A tyrosine on one of the target's strands, flanked by methionine and isoleucine side chains, marks a hydrophobic patch on a Clostridium protein containing a Phage-Barnase-EndoU-ColicinE5/D-RelE like nuclease 3 domain. The binder is an antibody Fv. All structures and binding outcomes here are computed, and none is measured.

Target (possibly one domain of the protein): MSKNLNSYYWVGKISSNMGRIVNFNYTGVVYMSSGVMRHILKKHRSQLSKKNLHDPIGCIKRVIKNPDYIGTHPDKQGTSMEFVKCIHDNHILVAVDVDKEDGYIYISSMYPITDAKLESRICSGRFKKAIIR

Starting Fv: VH: QVQLQQSGAELVRPGASVTLSCKASGYAFLRNSMHWVKQTPVHGLEWIGTIYPGVDFSAYNQKFKGKAILTAGKSSSTAYMELRSLTSEDSAVYYCTGVGNGLQYWGQGTLVTVSA VL: DVVMTQTPLSLPVSLGDQASISCRSSQSIVDPDGDIQLHWYLQKPGQSPNLLIYKVSNRASGVPDRFSGSGSGTDFTLKISRVEAEDLGVYFCSQSLFGSFTFGGGTKLEIK

Computed backbone of the complex, before any changes:
Amino acid sequence: MSKNLNSYYWVGKISSNMGRIVNFNYTGVVYMSSGVMRHILKKHRSQLSKKNLHDPIGCIKRVIKNPDYIGTHPDKQGTSMEFVKCIHDNHILVAVDVDKEDGYIYISSMYPITDAKLESRICSGRFKKAIIR
Amino acid sequence: QVQLQQSGAELVRPGASVTLSCKASGYAFLRNSMHWVKQTPVHGLEWIGTIYPGVDFSAYNQKFKGKAILTAGKSSSTAYMELRSLTSEDSAVYYCTGVGNGLQYWGQGTLVTVSA
Amino acid sequence: DVVMTQTPLSLPVSLGDQASISCRSSQSIVDPDGDIQLHWYLQKPGQSPNLLIYKVSNRASGVPDRFSGSGSGTDFTLKISRVEAEDLGVYFCSQSLFGSFTFGGGTKLEIK
Repeated sequence: MSKNLNSYYWVGKISSNMGRIVNFNYTGVVYMSSGVMRHILKKHRSQLSKKNLHDPIGCIKRVIKNPDYIGTHPDKQGTSMEFVKCIHDNHILVAVDVDKEDGYIYISSMYPITDAKLESRICSGRFKKAIIR
Repeated sequence: QVQLQQSGAELVRPGASVTLSCKASGYAFLRNSMHWVKQTPVHGLEWIGTIYPGVDFSAYNQKFKGKAILTAGKSSSTAYMELRSLTSEDSAVYYCTGVGNGLQYWGQGTLVTVSA
Repeated sequence: DVVMTQTPLSLPVSLGDQASISCRSSQSIVDPDGDIQLHWYLQKPGQSPNLLIYKVSNRASGVPDRFSGSGSGTDFTLKISRVEAEDLGVYFCSQSLFGSFTFGGGTKLEIK
């Protein structure tokens, strides 16, 4: 059993309908570790604080549950998803990857994305409007 | 059945610190959050902060930042709150709460009395 | 900070009366999914608060249907259609937008 998964936080679920938008073939629970939390804070604490995003866990859960846009990094087709949702007038990007060895889905990053980058990625087709049941 | 069992009443002196505990049973402790709430007659119910034991992260009400420190024992399914540099204004009943729909599960409360 | 204002502070009623408690938020508490993060709690004498209503109008498990919640915008109401002796206590509204919480000052339901 992936016994370490019982010590991980559950932040959401990915359905096949979500994954098909970007050719992501994995489904199920999205896990989050304390290590990823430390990484997010190390890189983004100042930016999150300036934007009054004091509960990044709550933000991550909301973004995955009902995203406005779904995409994937061009170099990670089939093994990554990116989710974007507007929260407090900020677009929050959440990235997930697959652990190839154990086959589980986990949070790899979370941060506010600029309006310019969001528009660019929508226009290029990297981010697609999410239609989720 | 979810139960949140809090530690017993505390009588403490000004300037000291105290640590309160909240043991969860029947609650998916590592997959959920635990919240702390202060109750006084003057201010009513005030949210102190939230701990996410599974990711070792705590978020605080700005009013209580520096006053309260939230930690957890993962294997014991126990949340802890340290209250530092106690004054008479810290005299209150303190609750731990767990989520479901809203703040669904509440401990029985711990009375803290700060007296010279 | 979202301020929650409850009225009245005290609400004396006779058994069987309808009771109505108001709660107003200082700003919108609609989350990004369109849910209104407004909740009601009852604290009976000597007890911890208990969840009564979540997201404006949803009764928590085991809550009788004589309790109903309603509201929109920033104005919310809890109604008790026929007050019973077990309804005695202090009622609190709260908001939980984005993982922070603020509570109303409370309304004491007093039965004559």

Numbering is sequential along each chain. Antibody residues carry a VH or VL label, and unlabelled residues belong to the target.

At the start, VH Y52, VH V55 and VH F57 in CDR-H2 cover the patch around Y9, M37 and I57, while VH R31 in CDR-H1 rests on W10. In CDR-L1, VL D31 and VL D33 form salt bridges with R62 and K85, respectively. VL F98 in CDR-L3 lies against I87 and H88.

The first mutant combines VH F57W, VH A59Q and VL F98D, and it outperforms the starting design in silico. The tryptophan keeps M37 and P56 and exchanges L41 for I57. The glutamine brushes D55 as well as H54, and the aspartate replaces packing on I87 and H88 with a hydrogen bond to H88. Elsewhere, VH Y52 leaves D55 and VL P32 leaves K85, but VH W47 meets H54, VL S100 hydrogen-bonds to H54, and the VL G99 backbone bonds to D55. A better match to this polar edge may explain the gain, though no single substitution can be credited. This mutant becomes the current lead.

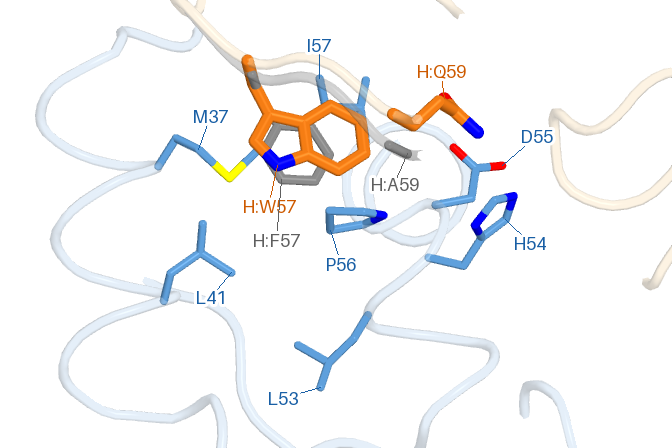
VH F57W and VH A59Q near M37, H54, P56 and I57, with old side chains gray, new ones orange and target residues blue. Throughout, dashed lines are the polar contacts of just the one model drawn; the text follows the consensus of the predictions, so the two can differ.

With VH L30P, VH R31M and VL G99S, the next mutant underperforms the current lead. Proline and methionine preserve the contacts with S7 and W10, and both add N6. The serine bonds to D55, as the glycine backbone did. VH K74 gains a bond to the S7 backbone, while VH D56 loses its packing on S34. These contacts do not readily explain the decline.

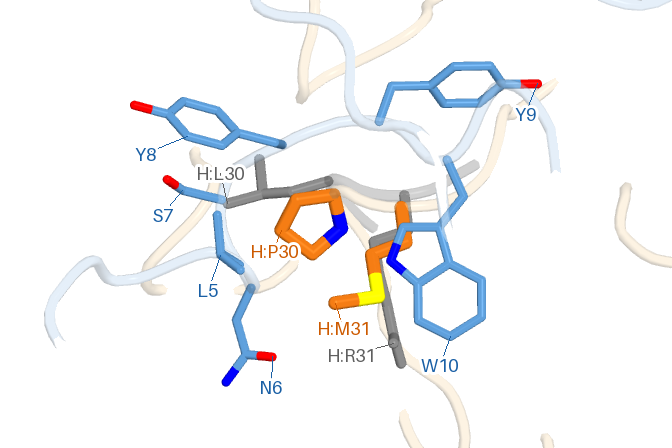
VH R31M and VH L30P beside N6, S7 and W10.

VH Y52E, VL D31E and VL D98E together underperform by a wide margin. The mutant has no reliable placement, so explanations rest on the old contacts. A charged glutamate is a poor substitute for a ring lying on Y9 and I57, and lengthening the aspartates could misalign their links to R62 and H88.

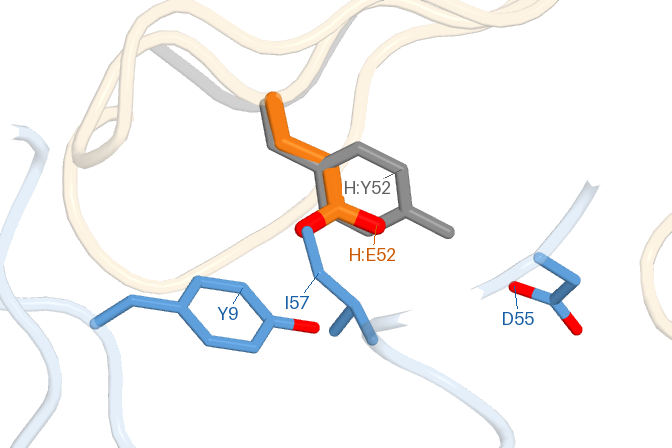
VH Y52E overlaid on the lead's pose, near Y9, D55 and I57.

Combining VH L30R, VH D56G and VH W57F also brings a steep drop in silico, with an uncertain pose. Glycine removes the side chain that touches and hydrogen-bonds to S34, phenylalanine offers less surface to M37, P56 and I57, and arginine brings charge to the S7 contact. Any of these could contribute.

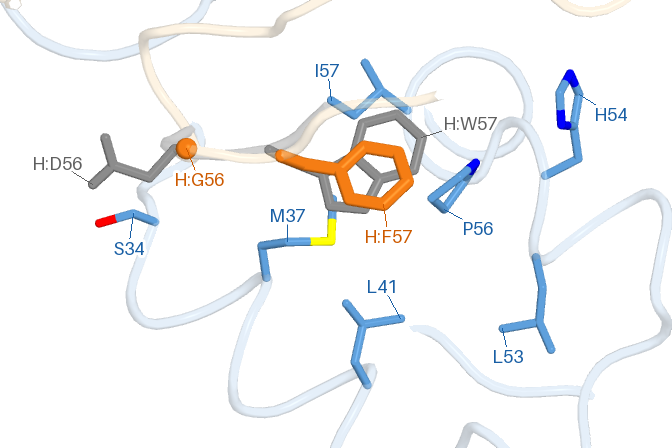
VH W57F and VH D56G overlaid on the lead's pose, near S34, M37, P56 and I57.

The mutant carrying VH V55Y, VL P32M and VL D98E falls far below the current lead, and its binding mode is unresolved. Tyrosine may be too bulky for the valine's place among Y9, M37 and I57. Losing the proline against R62 could loosen CDR-L1, and the H88 partner is again lengthened.

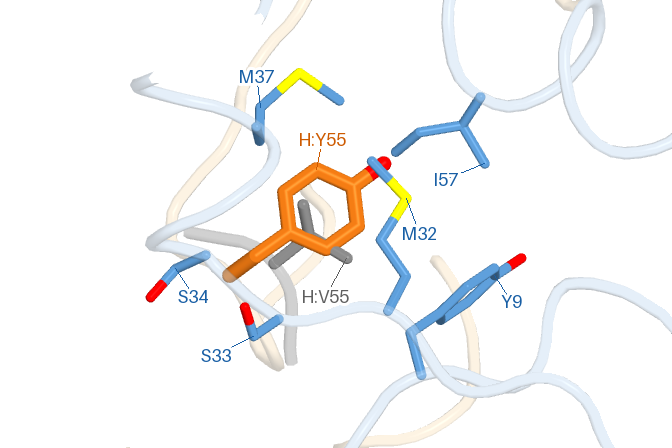
VH V55Y overlaid on the lead's pose, among Y9, M32, M37 and I57.

VH L30I, VH Y52I and VL D98E underperform heavily as well, without a dependable pose. Isoleucine keeps the S7 and Y9 contacts hydrophobic, but may not reproduce the flat ring of VH Y52. VL D98E is common to three large declines, which makes it suspect without isolating it.

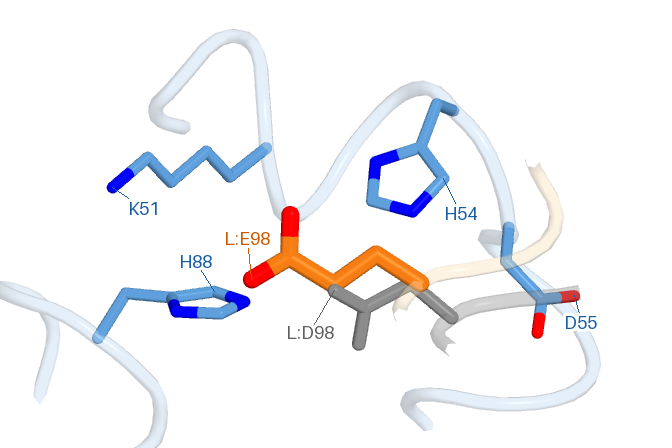
VL D98E with K51, H54, D55 and H88.

Next come VH V55L, VL G99A and VL S100Q, which outperform the current lead in silico. Leucine retains Y9, M37 and I57 and reaches M32, plausibly filling the patch more fully. Alanine and glutamine pack against D55 and H54 where their predecessors made hydrogen bonds. VH Q59 now bonds to the H54 backbone, VL P32 meets H88, and VL D33 lies against R62. The VH W47 contact with H54 and the salt bridge to K85 disappear. Closer packing may outweigh the lost bonds, and all three substitutions carry forward as the current lead.

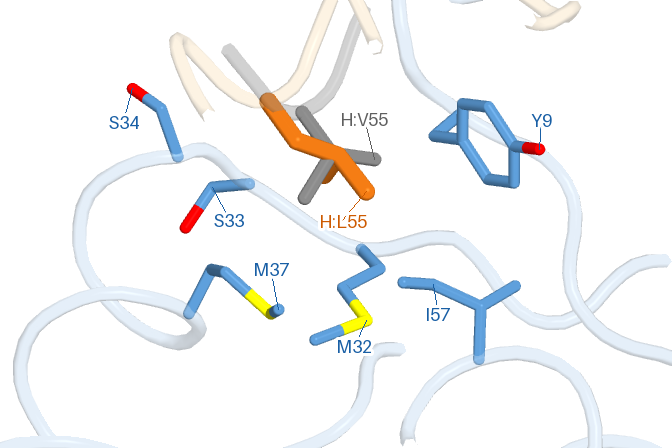
VH V55L among Y9, M32, M37 and I57.

A mutant with VH R31Q, VH Y52L and VH D56N does far worse than this lead and cannot be placed with confidence. It shortens the side chain on W10, removes the ring on Y9 and I57, and neutralizes the partner of S34. Asparagine can still hydrogen-bond, so the missing ring is a plausible, unproven cause.

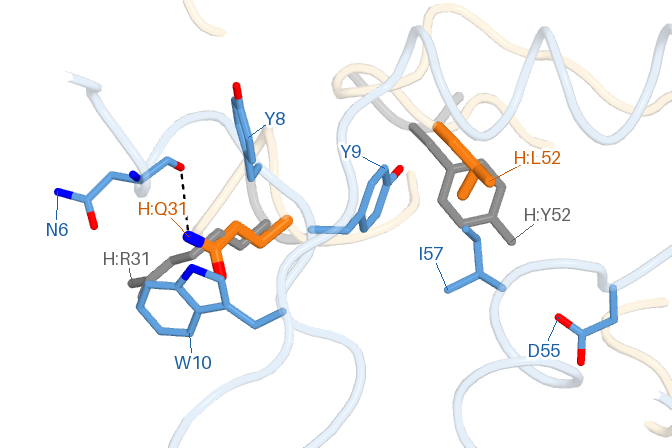
VH R31Q and VH Y52L near Y9, W10 and I57.

VH R31K, VH G54I and VH L55W sharply underperform, leaving the pose in doubt. Lysine keeps the charge by W10 but lacks arginine's flat end group. Isoleucine replaces a glycine that only grazes S34, and tryptophan greatly enlarges the side chain between Y9 and M37, so crowding in CDR-H2 is a reasonable guess.

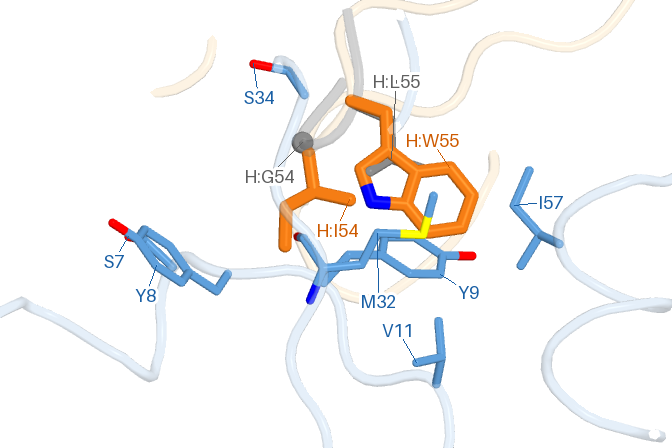
VH L55W and VH G54I overlaid on the lead's pose, near Y9, M32, S34 and I57.

For VH R31N, VL D31E and VL P32W, the result is another large loss with no trustworthy complex. Asparagine has less reach toward W10, and glutamate may shift the R62 salt bridge. Tryptophan may not fit where the compact proline touches R62, I87 and H88.

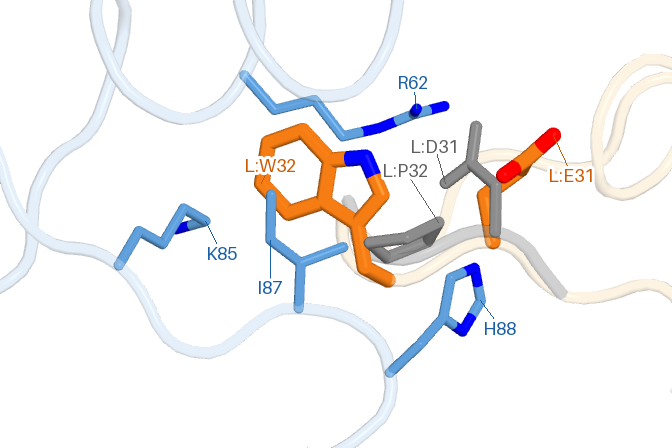
VL P32W and VL D31E overlaid on the lead's pose, near R62, I87 and H88.

Introducing VH L55V, VL D33R and VL Q100R puts the mutant far behind the current lead, again without a settled pose. Valine served in the earlier lead, so suspicion falls more on the arginines. One turns a salt bridge with R62 into likely repulsion, and the other brings positive charge to H54.

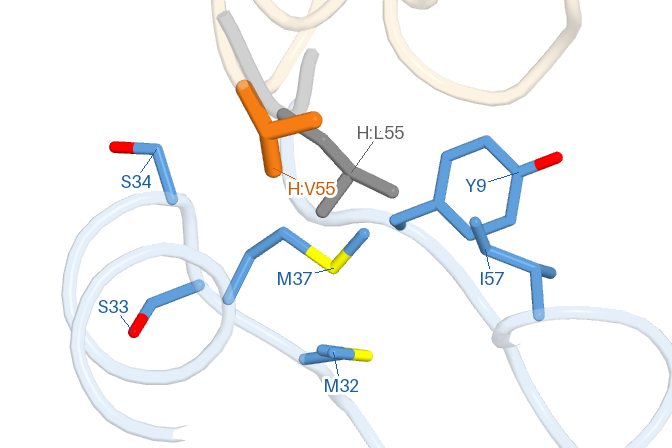
VH L55V overlaid on the lead's pose, among Y9, M32, M37 and I57.

VH D56E, VL D98I and VL A99M greatly underperform in silico. The glutamate gains a salt bridge with R38 but gives up the hydrogen bond to S34. Isoleucine still touches K51 but cannot bond to H88, and methionine lies on D55 as alanine did. The new salt bridge apparently does not compensate for the lost hydrogen bonds.

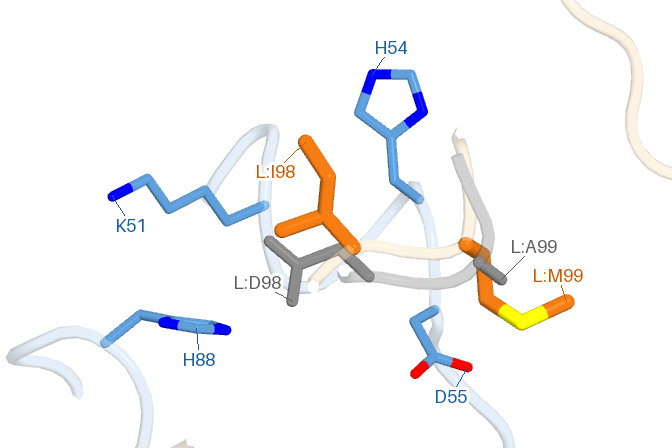
VL D98I and VL A99M with K51, D55 and H88.

The set VH W57F, VL D98F and VL Q100T likewise trails the current lead badly. The VH phenylalanine touches the same residues as the tryptophan: M37, L41, P56 and I57. The VL phenylalanine rests on H88, losing the hydrogen bond and the K51 contact, while threonine scarcely reaches H54. The visible losses thus point toward CDR-L3.

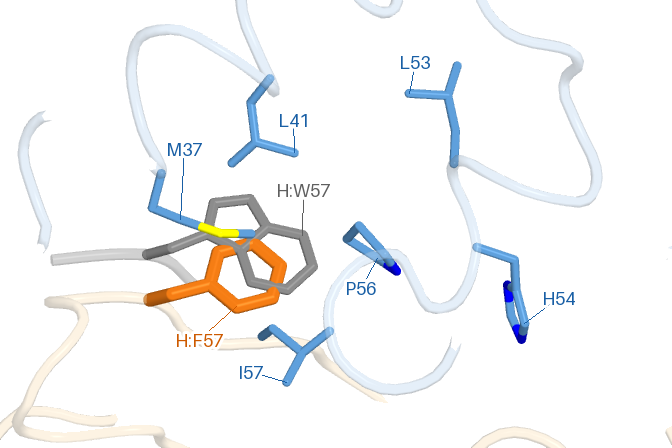
VH W57F against M37, L41, P56 and I57.

With VH L30F, VH R31S and VH L55V, the mutant underperforms severely. Phenylalanine holds S7, but serine only skims Y8, Y9 and W10, and valine keeps Y9 and M32 while losing M37 and I57. The VH D56 bond to S34 also goes, although VL D33 regains its K85 salt bridge. Thinner coverage of the hydrophobic surface is a likely explanation.

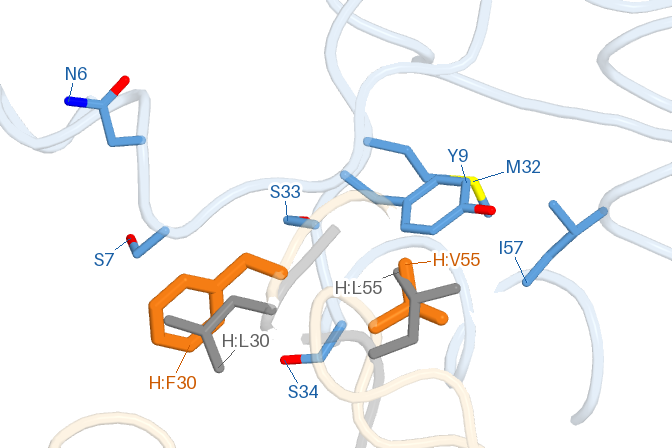
VH L55V and VH L30F near S7, Y9, M32 and I57.

VH R31S, VL D33F and VL Q100R yield a large decline in silico and no credible pose. Serine offers W10 little surface, phenylalanine cannot form the salt bridge with R62, and arginine again replaces the neutral side chain on H54.

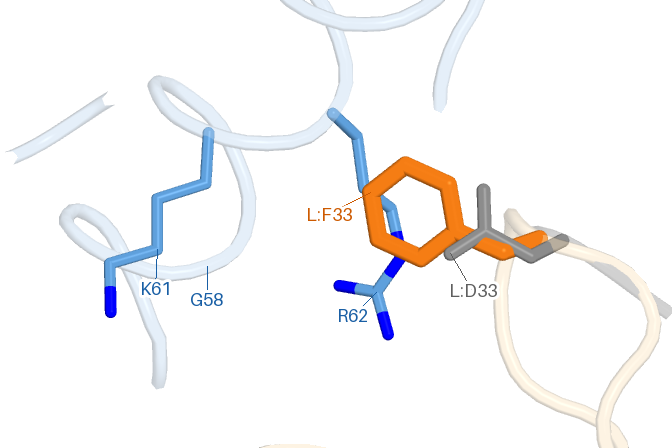
VL D33F overlaid on the lead's pose, near G58, K61 and R62.

A mutant bearing VH Q59A, VL D98F and VL Q100R underperforms the current lead by a long way, and its placement is uncertain. It removes the side chains that bond to the H54 backbone and H88, and changes the one packed against H54. Disruption of this polar edge probably accounts for the drop.

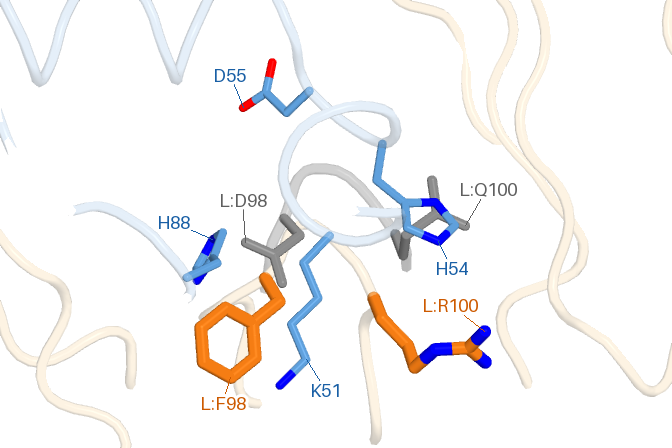
VL D98F and VL Q100R with K51, H54, D55 and H88.

The best design overall carries VH V55L, VH F57W, VH A59Q, VL F98D, VL G99A and VL S100Q. It far outperforms the start in silico, and its predicted interface is confident.

Final Fv: VH: QVQLQQSGAELVRPGASVTLSCKASGYAFLRNSMHWVKQTPVHGLEWIGTIYPGLDWSQYNQKFKGKAILTAGKSSSTAYMELRSLTSEDSAVYYCTGVGNGLQYWGQGTLVTVSA VL: DVVMTQTPLSLPVSLGDQASISCRSSQSIVDPDGDIQLHWYLQKPGQSPNLLIYKVSNRASGVPDRFSGSGSGTDFTLKISRVEAEDLGVYFCSQSLDAQFTFGGGTKLEIK

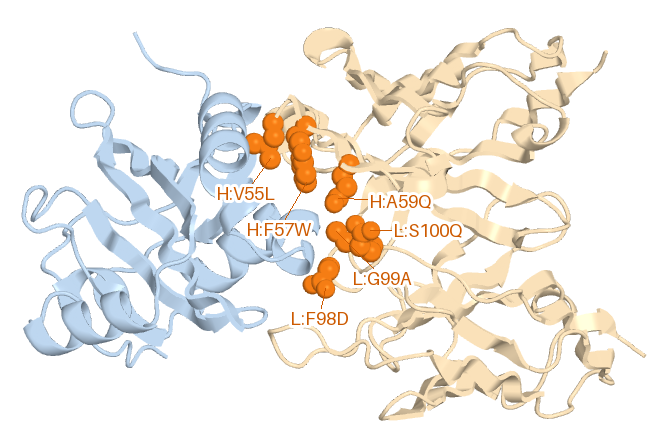
The whole final complex, with the target pale blue, the binder pale orange and side chains that differ from the start as orange spheres.

The predictions favor hydrophobic coverage of Y9, M32, M37, L41, P56 and I57, supplied by VH Y52, a medium aliphatic side chain at VH 55 and a large aromatic at VH 57. Beside this patch, they favor the long VH R31 on W10 and VH D56 bonded to S34. The polar edge suits glutamines at VH 59 and VL 100 against H54, a small residue at VL 99 against D55, and aspartate at VL 98 for H88. R62 is best matched by VL D31 and VL D33, with the compact VL P32 between them.

Since every mutant changes several positions, the cautions apply to substitutions seen in combination. The predictions argue against removing the VH 52 ring, putting aromatics at VH 55 or bulk at VH 54, lengthening or neutralizing the interface aspartates, and placing arginine opposite R62 or H54.